Fitting a Nanobody to the Helical Surface of PhoU

The surface this nanobody covers on PhoU, a bacterial accessory protein of the phosphate-specific transport system, is mostly helical, with arginines standing among nonpolar side chains. All structures and outcomes here are model predictions, and experiments might show something different.

Target sequence: MLTEKMAELKHRLIEYATLVEGMINKSIKGLLEKDENLLEDVIEREEPKANNYDREIDETCTALIAQFEPMAKDLRTVVTILKMNKDLERMADHAVNISESSLFLIARPLVKPLDDVRSMAKTASMMLKDSIDAFVHENVALARDVCNRDDFVDTVGEKILDDMAGFIREKRDGVRRSLHVMRIAHNLERVADISTNICEEVIYIVEGKDIKHHKDEEREAEHGPAI

Starting nanobody: QVQLVESGGGLVQSGDSLRLSCTASGRIFGAELMGWYRQAPGKRRELVADIYEDDATDYADSVKGRFTISRDNTKDTVYLQMNSLKPEDTAVYYCNAITMRSMGDYWGKGTQVTVSS

The predicted pose of the binder on its target:
């Protein structure tokens, strides 16, 4: 009974992860291809679906803990699913934020070519995909590789923020557009950070060790619940 | 956590003045840009006025000389003084704030302004 319910719950979690990965990919594709329909789909259709997954998984986990009082390994599995569920909800929020800022930007001339945003988004999207794969297959080698890619995203993100801040300082004409580019970069950096959190949990579960070199603990405290 | 609440809309006659207020519920620290947008029936939402962190302002051509944006940082409130109102100014007016620290993009629910002939 408990084993069957945990298997069903893990399957629901993977469905949620697939939806969220799609949302991130659409938010990026919509920006780069100026596709308003993809961006609106993330905001209007896919976000409500994500909210439903988040609620259902959270309620099921809570009910399982209350009903079965699982011990040791089983409790850790349910807690891991709860952590992953919260990470996916944050990813979905970031996809919506990227889509909103992209809708603003695609209707207007670019302040600067999006080469750095494209590079950052490619890496963040691949980190997300690989973090889900590492979780599903308990692949520690892949999880470690994902964690190593975070420094590139942080570096490119900082460059984008510096470039846009410099542009705002020099000219008023593109301030709103520059702020939206900065917002996209910030949310992409958050996607990468969450991907490393997922991978750290994979490593912890498989090897029984915490990853101490992750930088996003300070950022998570600053981020707080948005909305 | 953060919500923008507009007030001051209503029905007025051409030539009248109206003052809109936008107050943040919960503080918006680090708002680099606050502004007002409007959306008339059947039209796209358009920028009306911006106010920057250094109190510089910018206005849509259609409202220059008639509208004034200002703020009171002690109350976390942004104002839009609308003078010499025209029927063309009829729209739902929305407050917007963008913050760099949290990278937030915040919108109010809007307040209706209707200007009759």

Residues are numbered sequentially along each chain, without an antibody numbering scheme. At the outset, the binder's Leu33, Tyr37, Leu47, Asp50 and Asn96 surround target Arg176. Its second binding loop, CDR2, lies by target Arg172 and Val175, and CDR3 runs from target Leu179 to His186. Each variant is built from and compared with the baseline, the best design so far. Substitutions always refer to the binder.

The first variant has leucine in place of Met34, a CDR1 residue that only grazes target Arg176. Relative to the baseline, this is predicted to make the nanobody a poorer binder. The variant cannot be placed reliably on the target. So faint a contact explains little, though the branched leucine may fit the nanobody's own structure less well.

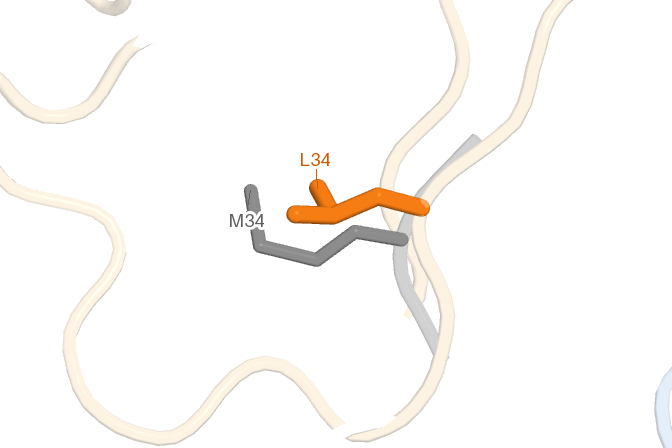
Leucine in place of Met34 has no target residue near enough to draw; close-ups show old side chains in gray, new ones in orange and target residues in blue. Dashes in these pictures mark polar contacts in a single prediction; a bond that most other predictions lack is treated as absent in the text.

The next has valine in place of Leu33 in CDR1 and asparagine in place of Tyr52 in CDR2. Leu33 rests against target Arg176 and Leu179, and Tyr52 against Arg172 and Val175. In the model, the change seems to hurt. No dependable binding arrangement emerges. Both replacements are smaller, so lost nonpolar contact is a plausible cause.

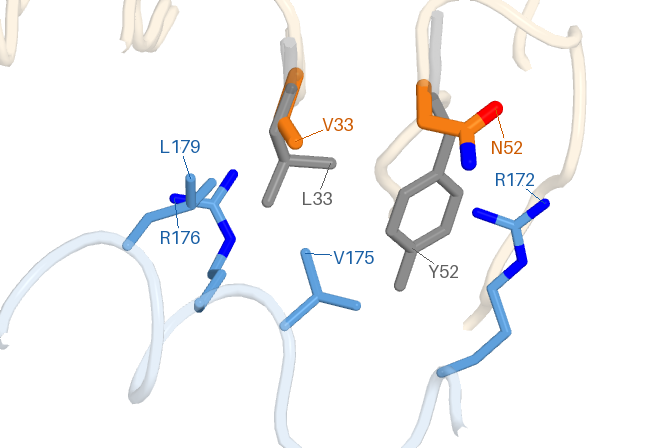
Valine at 33 and asparagine at 52 are laid onto the earlier pose, beside target Arg172, Val175, Arg176 and Leu179.

Glutamine in place of Glu32 in CDR1 comes with threonine in place of Ile98 in CDR3. Glu32 has no lasting target contact, while Ile98 lies against target Leu179. Judged against the baseline, the pair confers diminished predicted binding. The pose is uncertain. Polar threonine may suit that leucine poorly, but the effects are not separated.

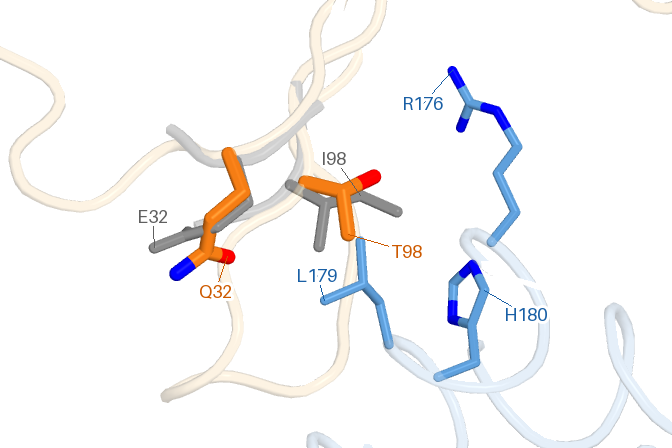
Threonine at 98 and glutamine at 32 are laid onto the earlier pose, with target Arg176, Leu179 and His180.

Another variant has arginine in place of Tyr52, serine in place of Asp54 and tyrosine in place of Gly104. Tyr52 meets target Arg172 and Val175, Asp54 in CDR2 forms a salt bridge with Arg172, and Gly104 in CDR3 brushes Arg183. These substitutions make the nanobody a poorer predicted binder than the baseline. Its position on the target is unresolved. Losing the ring at 52 or adding bulk at 104 could each contribute.

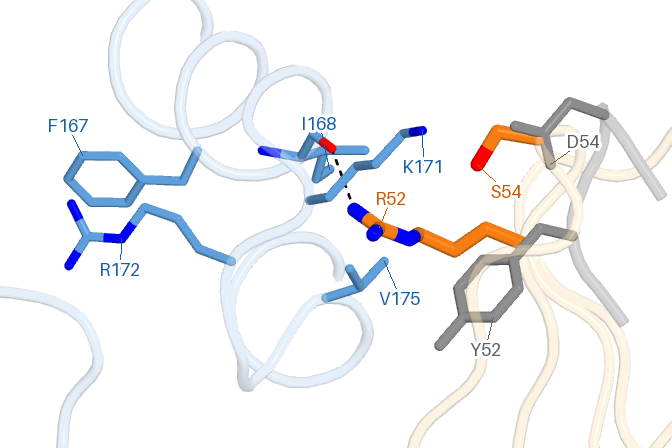
Arginine at 52 and serine at 54 appear with target Phe167, Ile168, Lys171, Arg172 and Val175.

Valine in place of Tyr52, the ring against target Arg172 and Val175, is next combined with glutamate in place of Asp105, a CDR3 residue against Arg183. The change seems to hurt computed binding. Again the model settles on no trustworthy arrangement. Valine is nonpolar but may lack the ring's reach, and glutamate may share the responsibility.

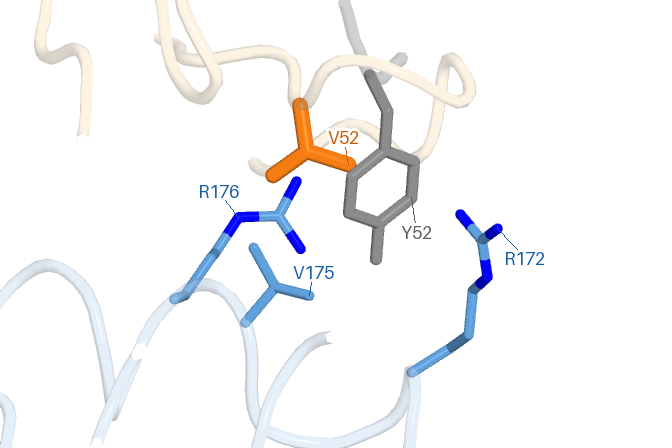
Valine in place of Tyr52 is shown with target Arg172, Val175 and Arg176.

Proline in place of Asp54 alters the residue paired with target Arg172. Judged against the baseline, it is expected to confer diminished binding. The new contacts cannot be established. Proline restricts the backbone and lacks an amide hydrogen, so it may distort CDR2.

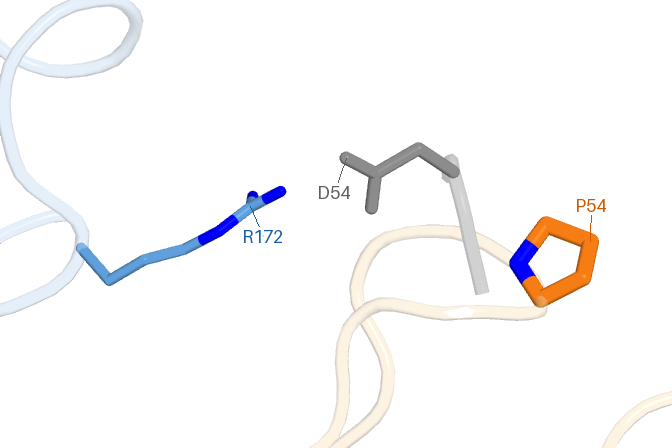
Proline in place of Asp54 is laid onto the earlier pose near target Arg172.

The following variant has arginine in place of Ala56 and leucine in place of Met103. Ala56 in CDR2 scarcely reaches target Arg172. Met103 in CDR3 lies against target Met182, Arg183 and His186, with a backbone hydrogen bond to Arg183. Relative to the baseline, the pair makes the nanobody a far better predicted binder, and both substitutions are carried forward.

Leu103 preserves the methionine's contacts. Arg56 hydrogen-bonds to the backbone of target Ile168 and Arg172 and lies along Lys171 and Val175. Binder Tyr52 trades target Arg172 for Ile168, Asp54 moves its salt bridge to Lys171, and Met100 leaves target Met182. Arginine can donate several hydrogen bonds to backbone carbonyls, so it may anchor CDR2, although neither substitution is tested alone.

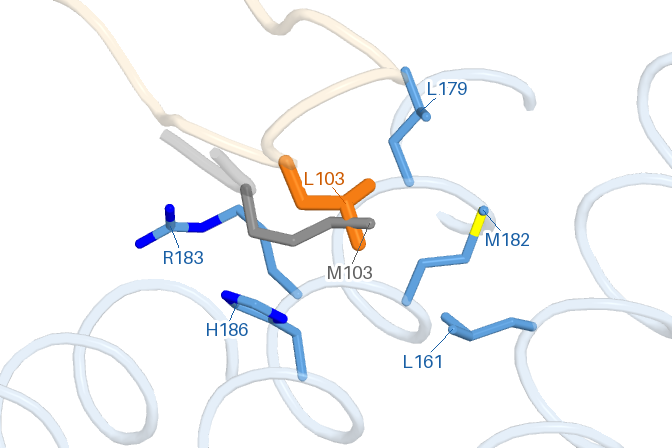
Leucine in place of Met103 is shown with target Leu161, Leu179, Met182, Arg183 and His186.

Arginine in place of Asp54 reverses the charge of the residue now paired with target Lys171. The change seems to help predicted binding, and it joins the baseline. Arg54 makes no persistent target contact, so the contacts do not explain the gain. The salt bridge appears dispensable in this setting.

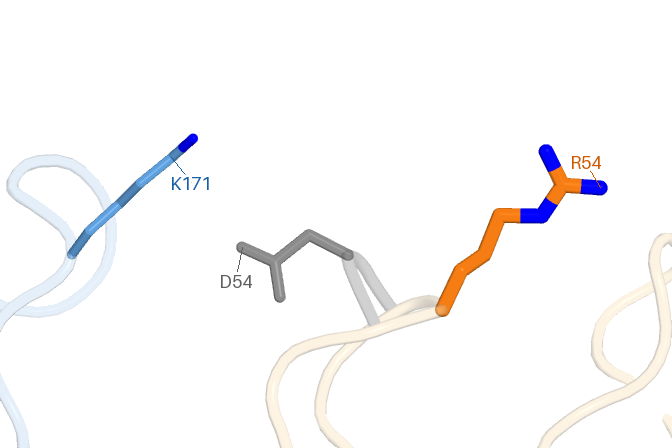
Arginine in place of Asp54 is shown with target Lys171.

Next come glutamate in place of Met34, at the fringe of target Arg176, and glutamate in place of Asp50, a CDR2 residue that presses against that arginine and forms a salt bridge with it. Judged against the baseline, they confer greatly diminished modelled binding. No reliable pose is found. The longer acid at 50 may misalign the bridge, or a charge at 34 may unsettle the fold.

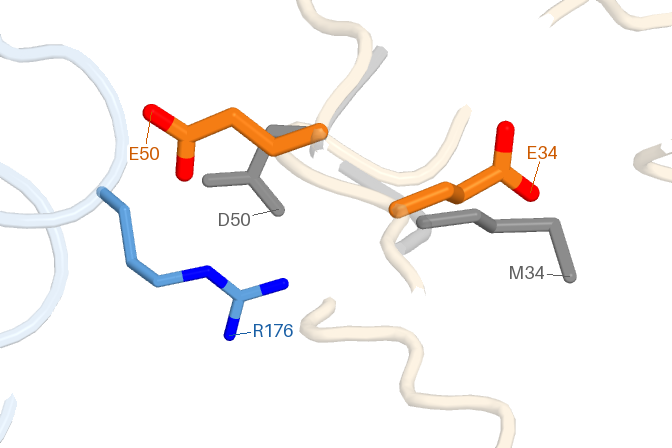
Glutamates at 50 and 34 are laid onto the earlier pose beside target Arg176.

A further variant has leucine in place of both Met34 and Tyr52, and glutamate in place of Asp105. The old residues respectively graze target Arg176, cover Ile168 and Val175, and lean on Arg183. Relative to the baseline, the set makes the nanobody a far poorer predicted binder. It docks differently: Leu52 meets target Asp162 and Ala165, Glu105 pairs with Arg172 and touches Val175, and Leu34 has no steady partner. These contacts apparently fail to make up for the original fit.

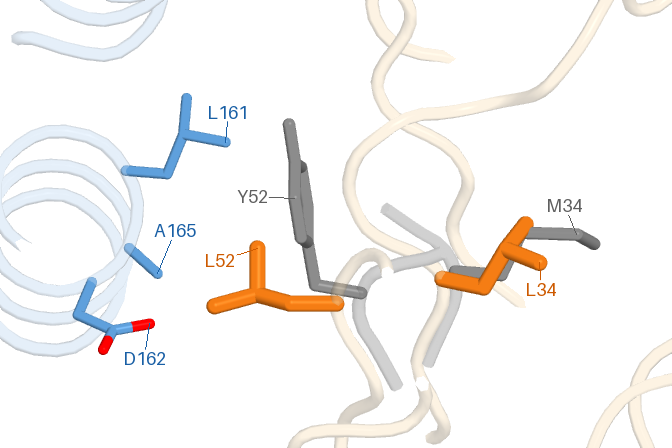
Leucines at 52 and 34 are shown with the old binder laid onto the new pose, along with target Leu161, Asp162 and Ala165.

Leucine in place of Tyr52 also appears with tyrosine in place of Arg56 and threonine in place of Ser102. Tyr52 covers target Ile168 and Val175, Arg56 bonds to the target backbone and touches Lys171, and Ser102 in CDR3 skims His186. The change seems to hurt predicted binding severely.

Leu52 only brushes target Ile168, Lys171 and Val175. Tyr56 lies against Lys171 and Val175 without the backbone bonds, and Thr102 still skims His186. Binder Leu33 gains target Val175 and Asp55 pairs with Lys171, while Leu47 loses a contact with target Phe104. A looser hold by CDR2 is the likely cause.

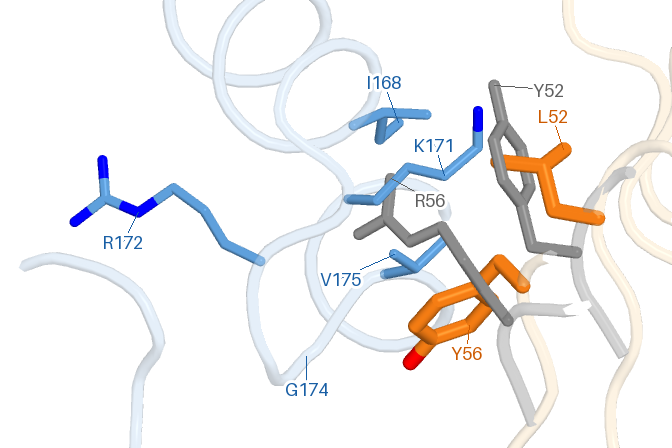
Tyrosine at 56 and leucine at 52 appear with target Ile168, Lys171, Arg172, Gly174 and Val175.

Alanine in place of Asp58 comes with asparagine in place of both Ser102 and Asp105. Asp58 in CDR2 has no regular target partner, Ser102 skims target His186, and Asp105 leans on Arg183. Judged against the baseline, the set confers improved predicted binding, and all three are kept. Each new residue behaves much like the old, so the contacts offer no explanation. Two negative charges disappear, but no single substitution can be credited.

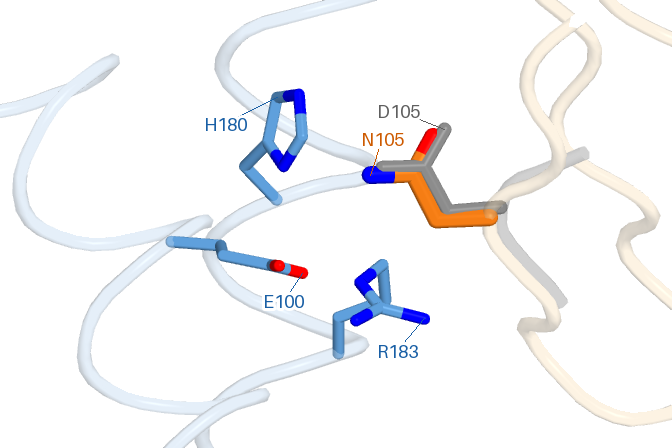
Asparagine in place of Asp105 is shown with target Glu100, His180 and Arg183.

Phenylalanine in place of Tyr52 removes the hydroxyl from the ring covering target Ile168 and Val175. This makes the nanobody a roughly equivalent binder in the model, and the baseline retains tyrosine. Phe52 touches the same two residues, suggesting that the ring matters more than its hydroxyl.

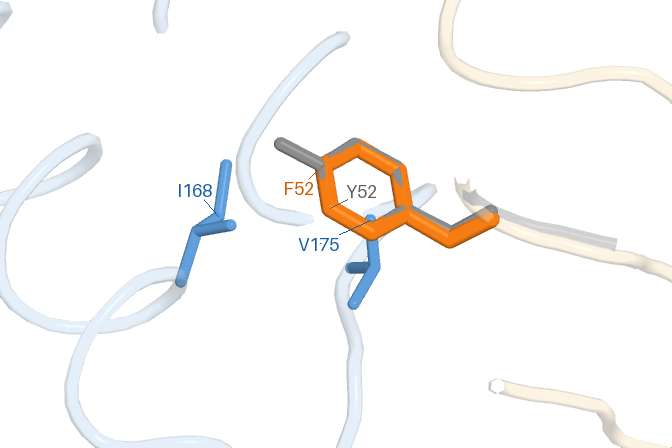
Phenylalanine in place of Tyr52 is shown with target Ile168 and Val175.

Serine in place of Gly35 adds a side chain to a CDR1 position just within reach of target Arg176. The change seems to hurt computed binding greatly and is not kept. Ser35 hydrogen-bonds to Arg176, but binder Arg56 loses its bond to the backbone of target Arg172. Even this small addition may crowd the site and shift the nanobody.

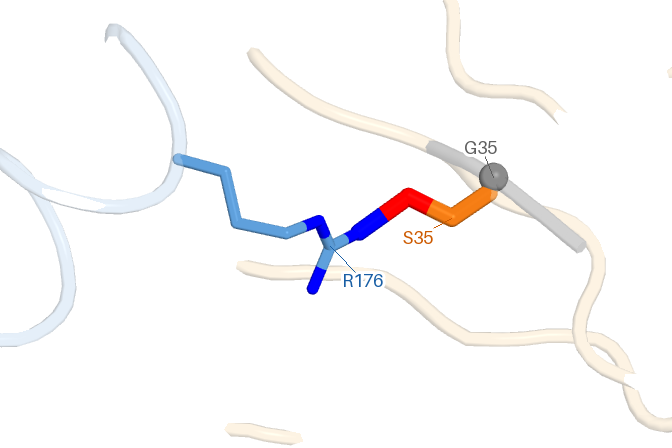
Serine in place of Gly35 is shown with target Arg176.

The best design therefore carries Arg54, Arg56, Ala58, Asn102, Leu103 and Asn105. It is predicted to bind far better than the starting nanobody, with a confidently modelled interface.

Final nanobody: QVQLVESGGGLVQSGDSLRLSCTASGRIFGAELMGWYRQAPGKRRELVADIYERDRTAYADSVKGRFTISRDNTKDTVYLQMNSLKPEDTAVYYCNAITMRNLGNYWGKGTQVTVSS

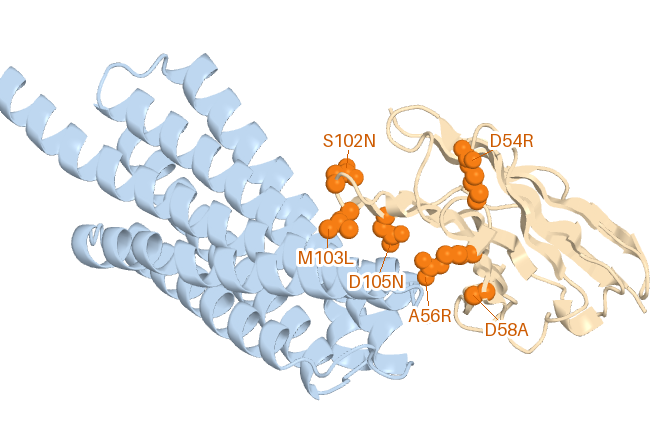
The final complex shows the target in pale blue, the binder in pale orange and the side chains that differ from the start as orange spheres.

The predictions favor a binder that encloses target Arg176, with a salt bridge from Asp50, hydrogen bonds from Tyr37 and Asn96, packing from Leu33 and Leu47, and room left by Gly35. They favor an aromatic ring at 52 against target Ile168 and Val175, and arginine at 56 to reach the target backbone. Nonpolar side chains at 33, 98, 100 and 103 cover the stretch from target Leu179 to His186. In the final model, framework Arg44 also forms salt bridges with target Glu36 and Glu40.

The predictions weigh against proline at 54, serine at 35 and replacing Met34. Nonaromatic residues at 52 also fare poorly, though always alongside other substitutions. Despite the target's many arginines, acids at 54, 58 and 105 appear unnecessary, and an added salt bridge or hydrogen bond is no assurance of a better design.